The residue that stands out on this target is an arginine in a surface loop, exposed and positively charged, with more arginines and lysines around it. The target is the type IV toxin-antitoxin system AbiEi family antitoxin domain-containing protein from *Corynebacterium hesseae*, and the binder is an antibody Fv made of a VH and a VL domain. Every structure and every outcome here is a structure prediction model's output; nobody has tested any of it at the bench.

Target sequence: MKAWTTAELREMGLSKEAIRRKLRAGKLFRVHRGIYSDEWSPLAVARALAHGLSRIHFTGKTAREIHLGRKLTFPLEAEGPRTLKGKNFEVTHSRLSATTKVNDLPVVQVLWAARRLAGLESLVLRPS

Starting Fv: VH: QVQLQESGPGLVAPSQSLSITCTVSGFSLTDYDVNWVRQPPGKGLEWLGMITEDGDTYYNSALKSRLSISKDNSKSQVFLKMNSLHTDDTARYYCARDELEGFDYWGQGTTLTVSS VL: DIVLTQSPASLSASVGETVTITCRASGNIKKALAWYQQKQGKSPQLLVYYASKLADGVPSRFSGSGSGTQYSLKINSLQPEDFGSYYCQHLDSDGATFGGGTKLEIK

Here is the predicted structure of the unmutated complex.
């Protein structure tokens, strides 16, 4: 599964109309404004969001699914520099968190999630 | 030929609401995003918000509580509403087409003066 | 939120000179940066997108460059029609922000 920004598709030589044709044909999926994937699944969407949005990382139930090696489910939960709601995901505004990569996805560290649970009641259900 | 044209009230009293219409031609609102930008006299450009081809809206975080953007695809119109006006909202208001790379076409802008 | 710091705020230059305007981002914006020219009393016009690509119809004396947090607009061999204000802009998937602008005065 591959993900692109609009800039990357244009650098590959696709015109804006070519992008629209691929979307209509089901050969490309619009994950969010300016962010595309060649597949539609929670994992493909997670990879596309991580590729196209600045400084996001997965948190909450999505972080638990990633760390446990479980199948991801919508909606995806992430943190980043701006609050953002999409159809299948939510980014909450957050300061920098301790993060790592699991399965090539940026995700809060297990120890960071535990410390957040100690400081934030909403995270009490997220042990490693 | 791509065109955008703003129309608005010109003069509004403080605490009232602003409503500006952007009428577009030469493209479909289902194919492009439209952005709103303002420019106070003698000052720089400030992005206000946008409505996407799919109808999703995004706003400048500092102004989000006062802004509402909507559109009517069949009438080729985009609407900006701003509540609780104050004199600092005096500016020229533009709508602009977004090709996902930059704002390639702009309207001429319409001036709003907020004065008692 | 990304903040763009544009410099200088103003500059004067003679016809035929080369000038450079800079735009610094508060975080890595991955070349998602555009440049606009605004002549007195007119709407802004797109000059550059994706940091370095010229918009259609823009003279080749304009060029954009940069990556990460540092971006520049260069104008070679200034012409009388180049005076006005210049703005950098960051675009992302859910919004935009503008730099503070640079006023270019031609002597």

Numbering runs sequentially along each chain as shown. The arginine is Arg33 of the target. In the starting model it faces VH Asp33, Met50, Asp98 and Leu100, plus VL Asp92. Around it lie target residues Arg10, Lys16 and Arg20 on helices, Arg30 and His32 on a strand, and Arg82 and Leu84 nearby. Each round below changes the template, meaning the best design so far, and a mutation stays only if the prediction improves.

**Round 1: VH aspartate 98 to glutamine**

If VH aspartate 98 to glutamine is made, binding to the target is likely to be poorer, so the template keeps Asp98. This residue sits in CDR-H3, where its negative charge forms a salt bridge with target Arg33. Glutamine is polar but neutral, and the model does not place it reliably. The likely reason is the lost charge pairing with the arginine.

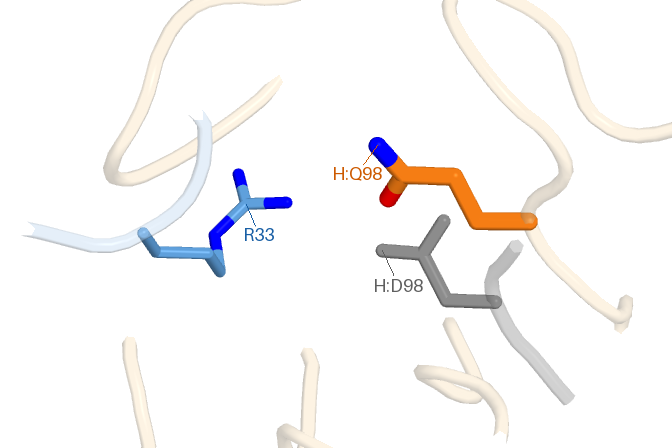
VH aspartate 98 to glutamine near target Arg33, with the old side chain in gray, the new one in orange and the target residue in blue. Each close-up shows one of several predicted models, with close polar atoms joined by dashes; a bond that most other predictions lack is treated as absent in the text.

**Round 2: VH leucine 100 to aspartate**

The VH leucine 100 to aspartate variant should bind the target more tightly than the template, and it becomes the new template. Leu100, also in CDR-H3, rests against target Arg33. In its place, Asp100 is modelled with hydrogen bonds to target Thr6 and Tyr36, contact with Thr6 and a salt bridge to Arg30. VH Glu101 loses its salt bridge to Lys16 and VL Lys53 loses one to Glu11, while VH Tyr58 and VL Ser93 each gain a hydrogen bond. An acidic side chain probably suits this polar, basic pocket better than a greasy one.

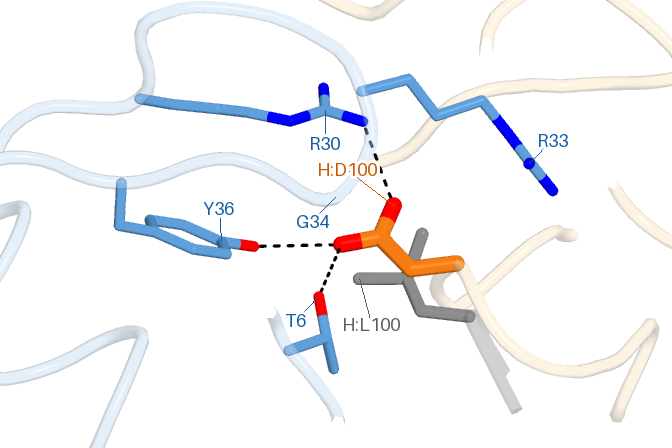
VH leucine 100 to aspartate, with target Thr6, Arg30, Arg33, Gly34 and Tyr36.

**Round 3: VH aspartate 98 to tryptophan**

The VH aspartate 98 to tryptophan variant, set against the template, is predicted to be a much weaker binder of the target. The template stays as it was. Asp98 still pairs with target Arg33 before the change; afterwards the large, neutral tryptophan has no dependable modelled position. Lost charge and added bulk may both contribute, and this round cannot separate them.

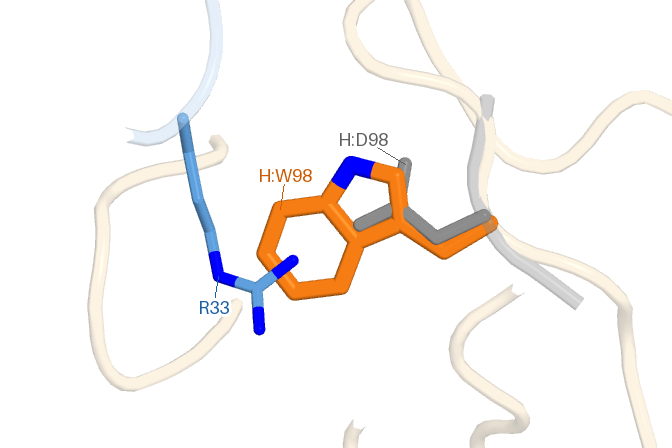
VH aspartate 98 to tryptophan, shown with target Arg33.

**Round 4: VH aspartate 98 to tyrosine**

When VH aspartate 98 to tyrosine is introduced into the template, predicted binding to the target declines sharply, and Asp98 is retained. The salt bridge to target Arg33 is again what the template has to lose. Tyrosine brings an aromatic ring and a hydroxyl but no negative charge, and its placement is uncertain in the model. The ring apparently does not make up for the missing aspartate.

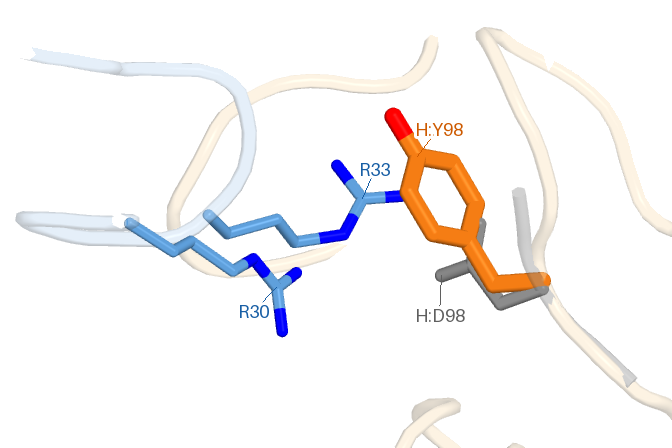
VH aspartate 98 to tyrosine, laid onto the earlier design's pose, with target Arg30 and Arg33.

**Round 5: VH aspartate 54 to threonine**

If VH aspartate 54 to threonine is made, binding to the target is likely to be poorer, and the template is unchanged. Asp54 is in CDR-H2, where it makes only slight contact with target Lys87. Threonine is neutral, and the model gives it no trustworthy position. Losing a negative charge near a lysine may matter, though so light a contact explains the result only in part.

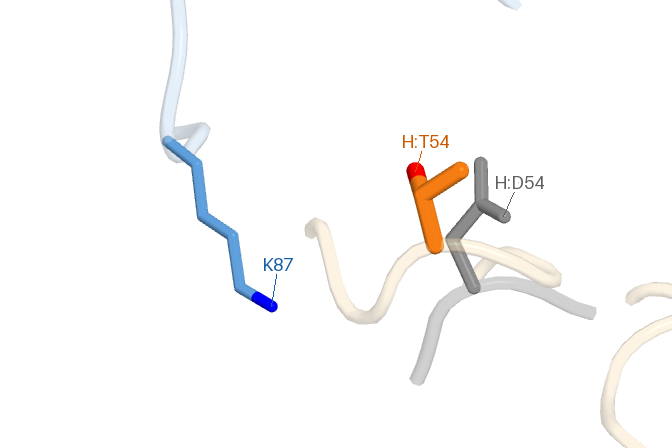
VH aspartate 54 to threonine beside target Lys87.

**Round 6: VH aspartate 98 to proline**

The VH aspartate 98 to proline variant should bind the target far less tightly than the template, so Asp98 stays. Proline cannot form the salt bridge that aspartate makes with target Arg33, and its own position is poorly defined in the prediction. It is also a rigid residue, which may disturb the CDR-H3 loop as well as remove the charge.

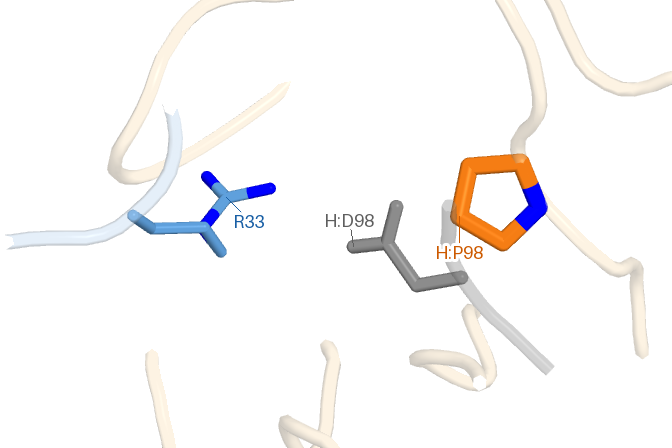
VH aspartate 98 to proline, with target Arg33.

**Round 7: VH threonine 52 to leucine**

The VH threonine 52 to leucine variant, set against the template, is predicted to be a stronger binder of the target, and leucine is carried forward. Thr52, in CDR-H2, has no lasting contact with the target. Leu52 lightly touches target His32 and Arg33, and the VL Lys53 salt bridge to target Glu11 reappears. The extra nonpolar surface may help, but the new contacts are modest and leave part of the gain unexplained.

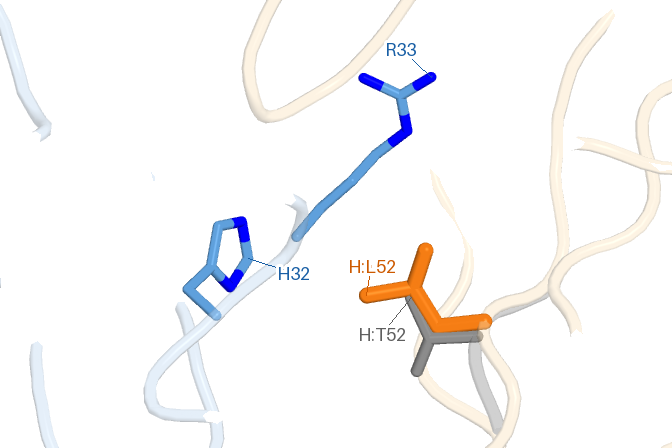
VH threonine 52 to leucine, with target His32 and Arg33.

**Round 8: VH tyrosine 58 to leucine**

When VH tyrosine 58 to leucine is introduced into the template, predicted binding to the target declines sharply, and Tyr58 remains. This CDR-H2 tyrosine lies against target His32 and Leu84 and hydrogen-bonds to the backbone of Lys85. Leucine keeps only the Leu84 contact. VH Asp54 and VL Asp94 also lose contacts, with Lys87 and Leu84, while VH Glu99 gains a salt bridge to Arg20. Leucine has neither the aromatic ring nor the hydroxyl, which probably accounts for much of the loss.

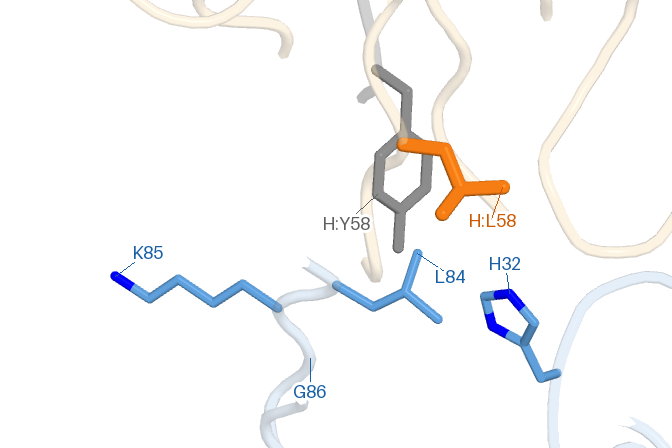
VH tyrosine 58 to leucine, with target His32, Leu84, Lys85 and Gly86.

**Round 9: VL aspartate 94 to serine**

If VL aspartate 94 to serine is made, binding to the target is likely to be comparable, and the template keeps the aspartate. Asp94, in CDR-L3, forms a salt bridge with target Arg82 and rests on Leu84. Serine only grazes both. Elsewhere, VH Asp56 gains contact with Gly86, and VH Glu99 gains a salt bridge to Arg20. Those gains may offset the lost charge pair.

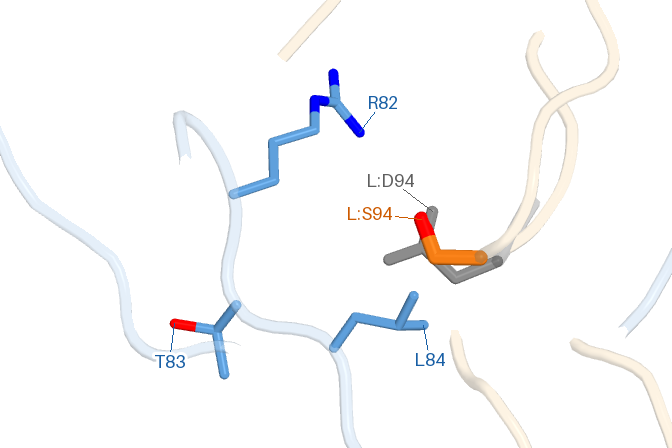
VL aspartate 94 to serine, with target Arg82, Thr83 and Leu84.

**Round 10: VL serine 93 to tyrosine**

The VL serine 93 to tyrosine variant should bind the target less tightly than the template, so Ser93 stays. The backbone of this CDR-L3 residue hydrogen-bonds to target His32, and that bond survives the change. Tyrosine even adds contact with target Leu53 and Leu84. The listed contacts therefore do not explain the decline; the larger side chain may carry a cost they do not show.

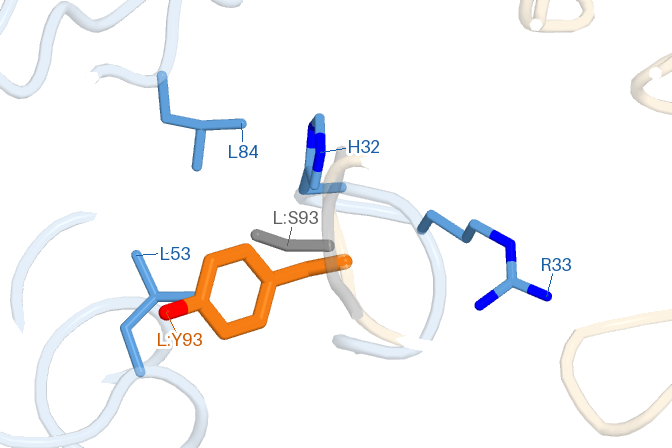
VL serine 93 to tyrosine, with target His32, Arg33, Leu53 and Leu84.

**Round 11: VH aspartate 100 to leucine**

The VH aspartate 100 to leucine variant, set against the template, is predicted to be a much weaker binder of the target. Asp100 is kept. It hydrogen-bonds to target Thr6 and Tyr36, touches Thr6 and Gly34, and forms a salt bridge with Arg30, while its backbone bonds to Arg33. Leucine loses all of this and lies against Ile19 and Arg20 instead. VL Lys53 also loses its salt bridge to Glu11, though VH Glu99 gains one to Arg20. A nonpolar side chain cannot replace the polar and charged contacts, which fits round 2.

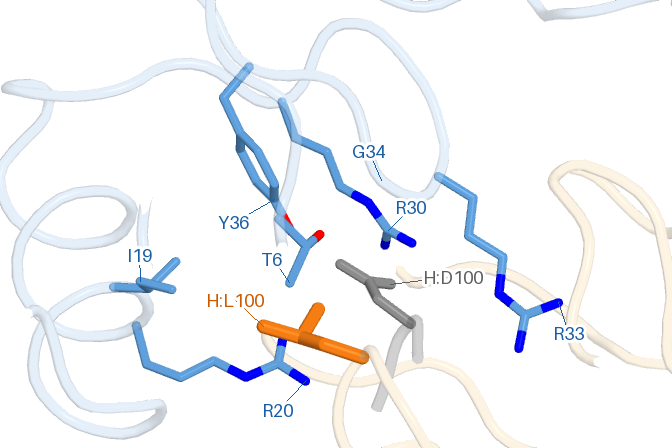
VH aspartate 100 to leucine, with target Thr6, Ile19, Arg20, Arg30, Arg33, Gly34 and Tyr36.

**Round 12: VH aspartate 98 to glutamate**

When VH aspartate 98 to glutamate is introduced into the template, predicted binding to the target declines sharply, and Asp98 is retained. Glutamate carries the same negative charge that pairs with target Arg33 in the template, yet the model finds no reliable position for it. Charge alone is evidently not enough here; the longer side chain probably fits poorly.

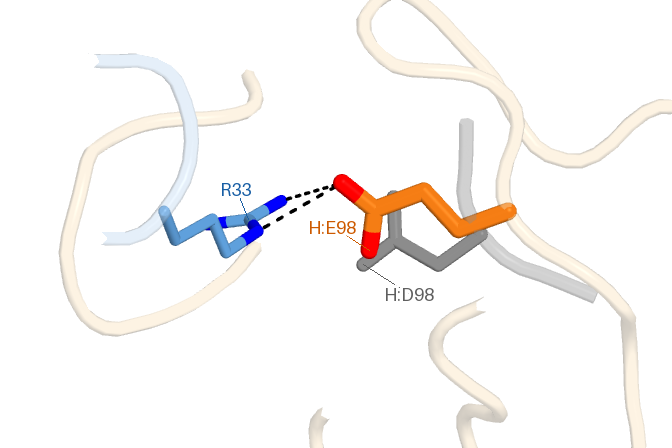
VH aspartate 98 to glutamate, with target Arg33.

**Round 13: VL lysine 53 to glutamine**

If VL lysine 53 to glutamine is made, binding to the target is likely to be comparable, and the template keeps its lysine. Lys53, in CDR-L2, forms a salt bridge with target Glu11, whereas Gln53 has no stable contact with the target. VH Asp31 loses a backbone hydrogen bond to Arg20, while VH Glu99 gains a salt bridge to the same arginine. The Glu11 pairing seems to add little on balance.

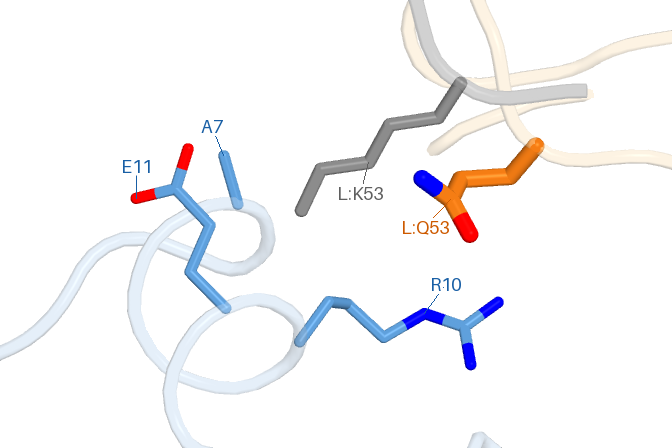
VL lysine 53 to glutamine, with target Ala7, Arg10 and Glu11.

**Round 14: VH glutamate 99 to aspartate**

The VH glutamate 99 to aspartate variant should bind the target far more tightly than the template, and it becomes the new template. Glu99, in CDR-H3, lies against target Lys16 without a salt bridge. Asp99 keeps that contact and adds the salt bridge. VH Asp31 also gains contact with Arg20, and VH Glu101 with Arg10. The charge is unchanged, so the shorter side chain probably suits this spot better.

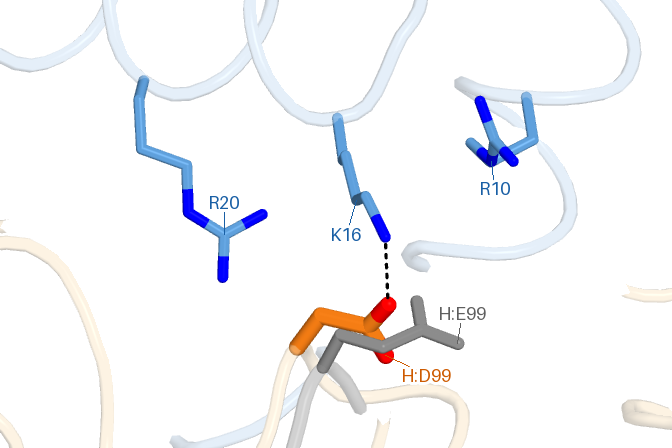
VH glutamate 99 to aspartate, with target Arg10, Lys16 and Arg20.

**Round 15: VH aspartate 56 to tryptophan**

The VH aspartate 56 to tryptophan variant, set against the template, is predicted to be a stronger binder of the target, and tryptophan is carried forward. Asp56, in CDR-H2, contacts target Lys87 through a salt bridge and a hydrogen bond to its backbone. Trp56 gives up the salt bridge but spreads over Lys85, Gly86 and Lys87 and hydrogen-bonds to the backbone of Lys85. VH Tyr58 gains a hydrogen bond to His32 and contact with Lys85. Broad aromatic contact appears to be worth more here than one charge pair.

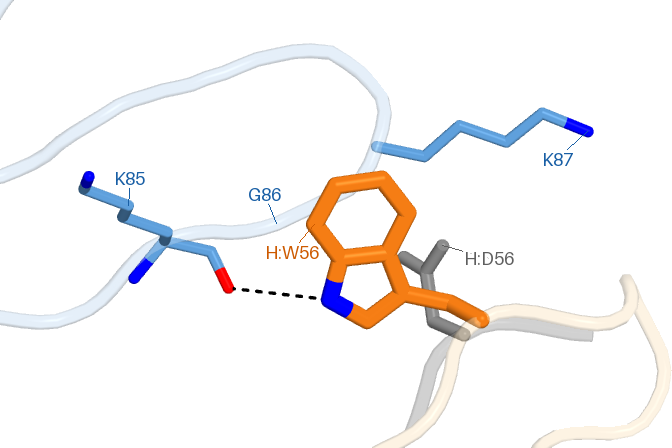
VH aspartate 56 to tryptophan, with target Lys85, Gly86 and Lys87.

**Where the design ends up**

The best design overall is the round 15 variant, which carries VH Leu52, Trp56, Asp99 and Asp100. It is predicted to bind far more tightly than the starting Fv.

Final Fv: VH: QVQLQESGPGLVAPSQSLSITCTVSGFSLTDYDVNWVRQPPGKGLEWLGMILEDGWTYYNSALKSRLSISKDNSKSQVFLKMNSLHTDDTARYYCARDDDEGFDYWGQGTTLTVSS VL: DIVLTQSPASLSASVGETVTITCRASGNIKKALAWYQQKQGKSPQLLVYYASKLADGVPSRFSGSGSGTQYSLKINSLQPEDFGSYYCQHLDSDGATFGGGTKLEIK

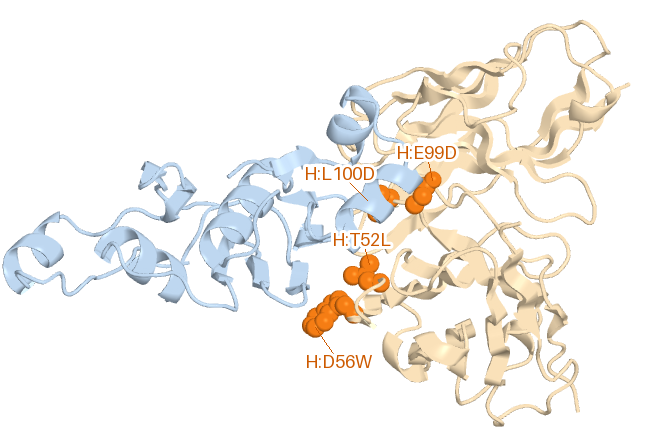
The whole final complex, with the target in pale blue, the binder in pale orange and the side chains that differ from the start as orange spheres.

**What this target wants from a binder**

The predictions favor short acidic side chains in CDR-H3. VH 98 is the strictest position: aspartate opposite target Arg33 outranks glutamine, tryptophan, tyrosine, proline and even glutamate. At VH 99, aspartate is favored over glutamate near Lys16. At VH 100, aspartate is favored over leucine in both directions tested, among Thr6, Arg30 and Tyr36.

CDR-H2 asks for something more mixed. Tyrosine at VH 58 is strongly favored over leucine, and tryptophan at VH 56 over aspartate, both along the Lys85 stretch. Leucine at VH 52 is preferred to threonine, for less obvious reasons, and aspartate at VH 54 to threonine.

The VL looks more forgiving. Replacing the charged residues at VL 53 or VL 94 with neutral ones changes little, but a bulky tyrosine at VL 93 is disfavored. VH Asp33, Glu53 and Glu101 also form modelled salt bridges with target arginines, but no round tests them, so their importance remains open.

The main things to avoid are losing or lengthening the aspartate at VH 98, putting a greasy residue at VH 100, and trimming the aromatic ring at VH 58. More generally, matching charge is not enough: the predictions also depend on side-chain size, and an added contact does not guarantee a gain.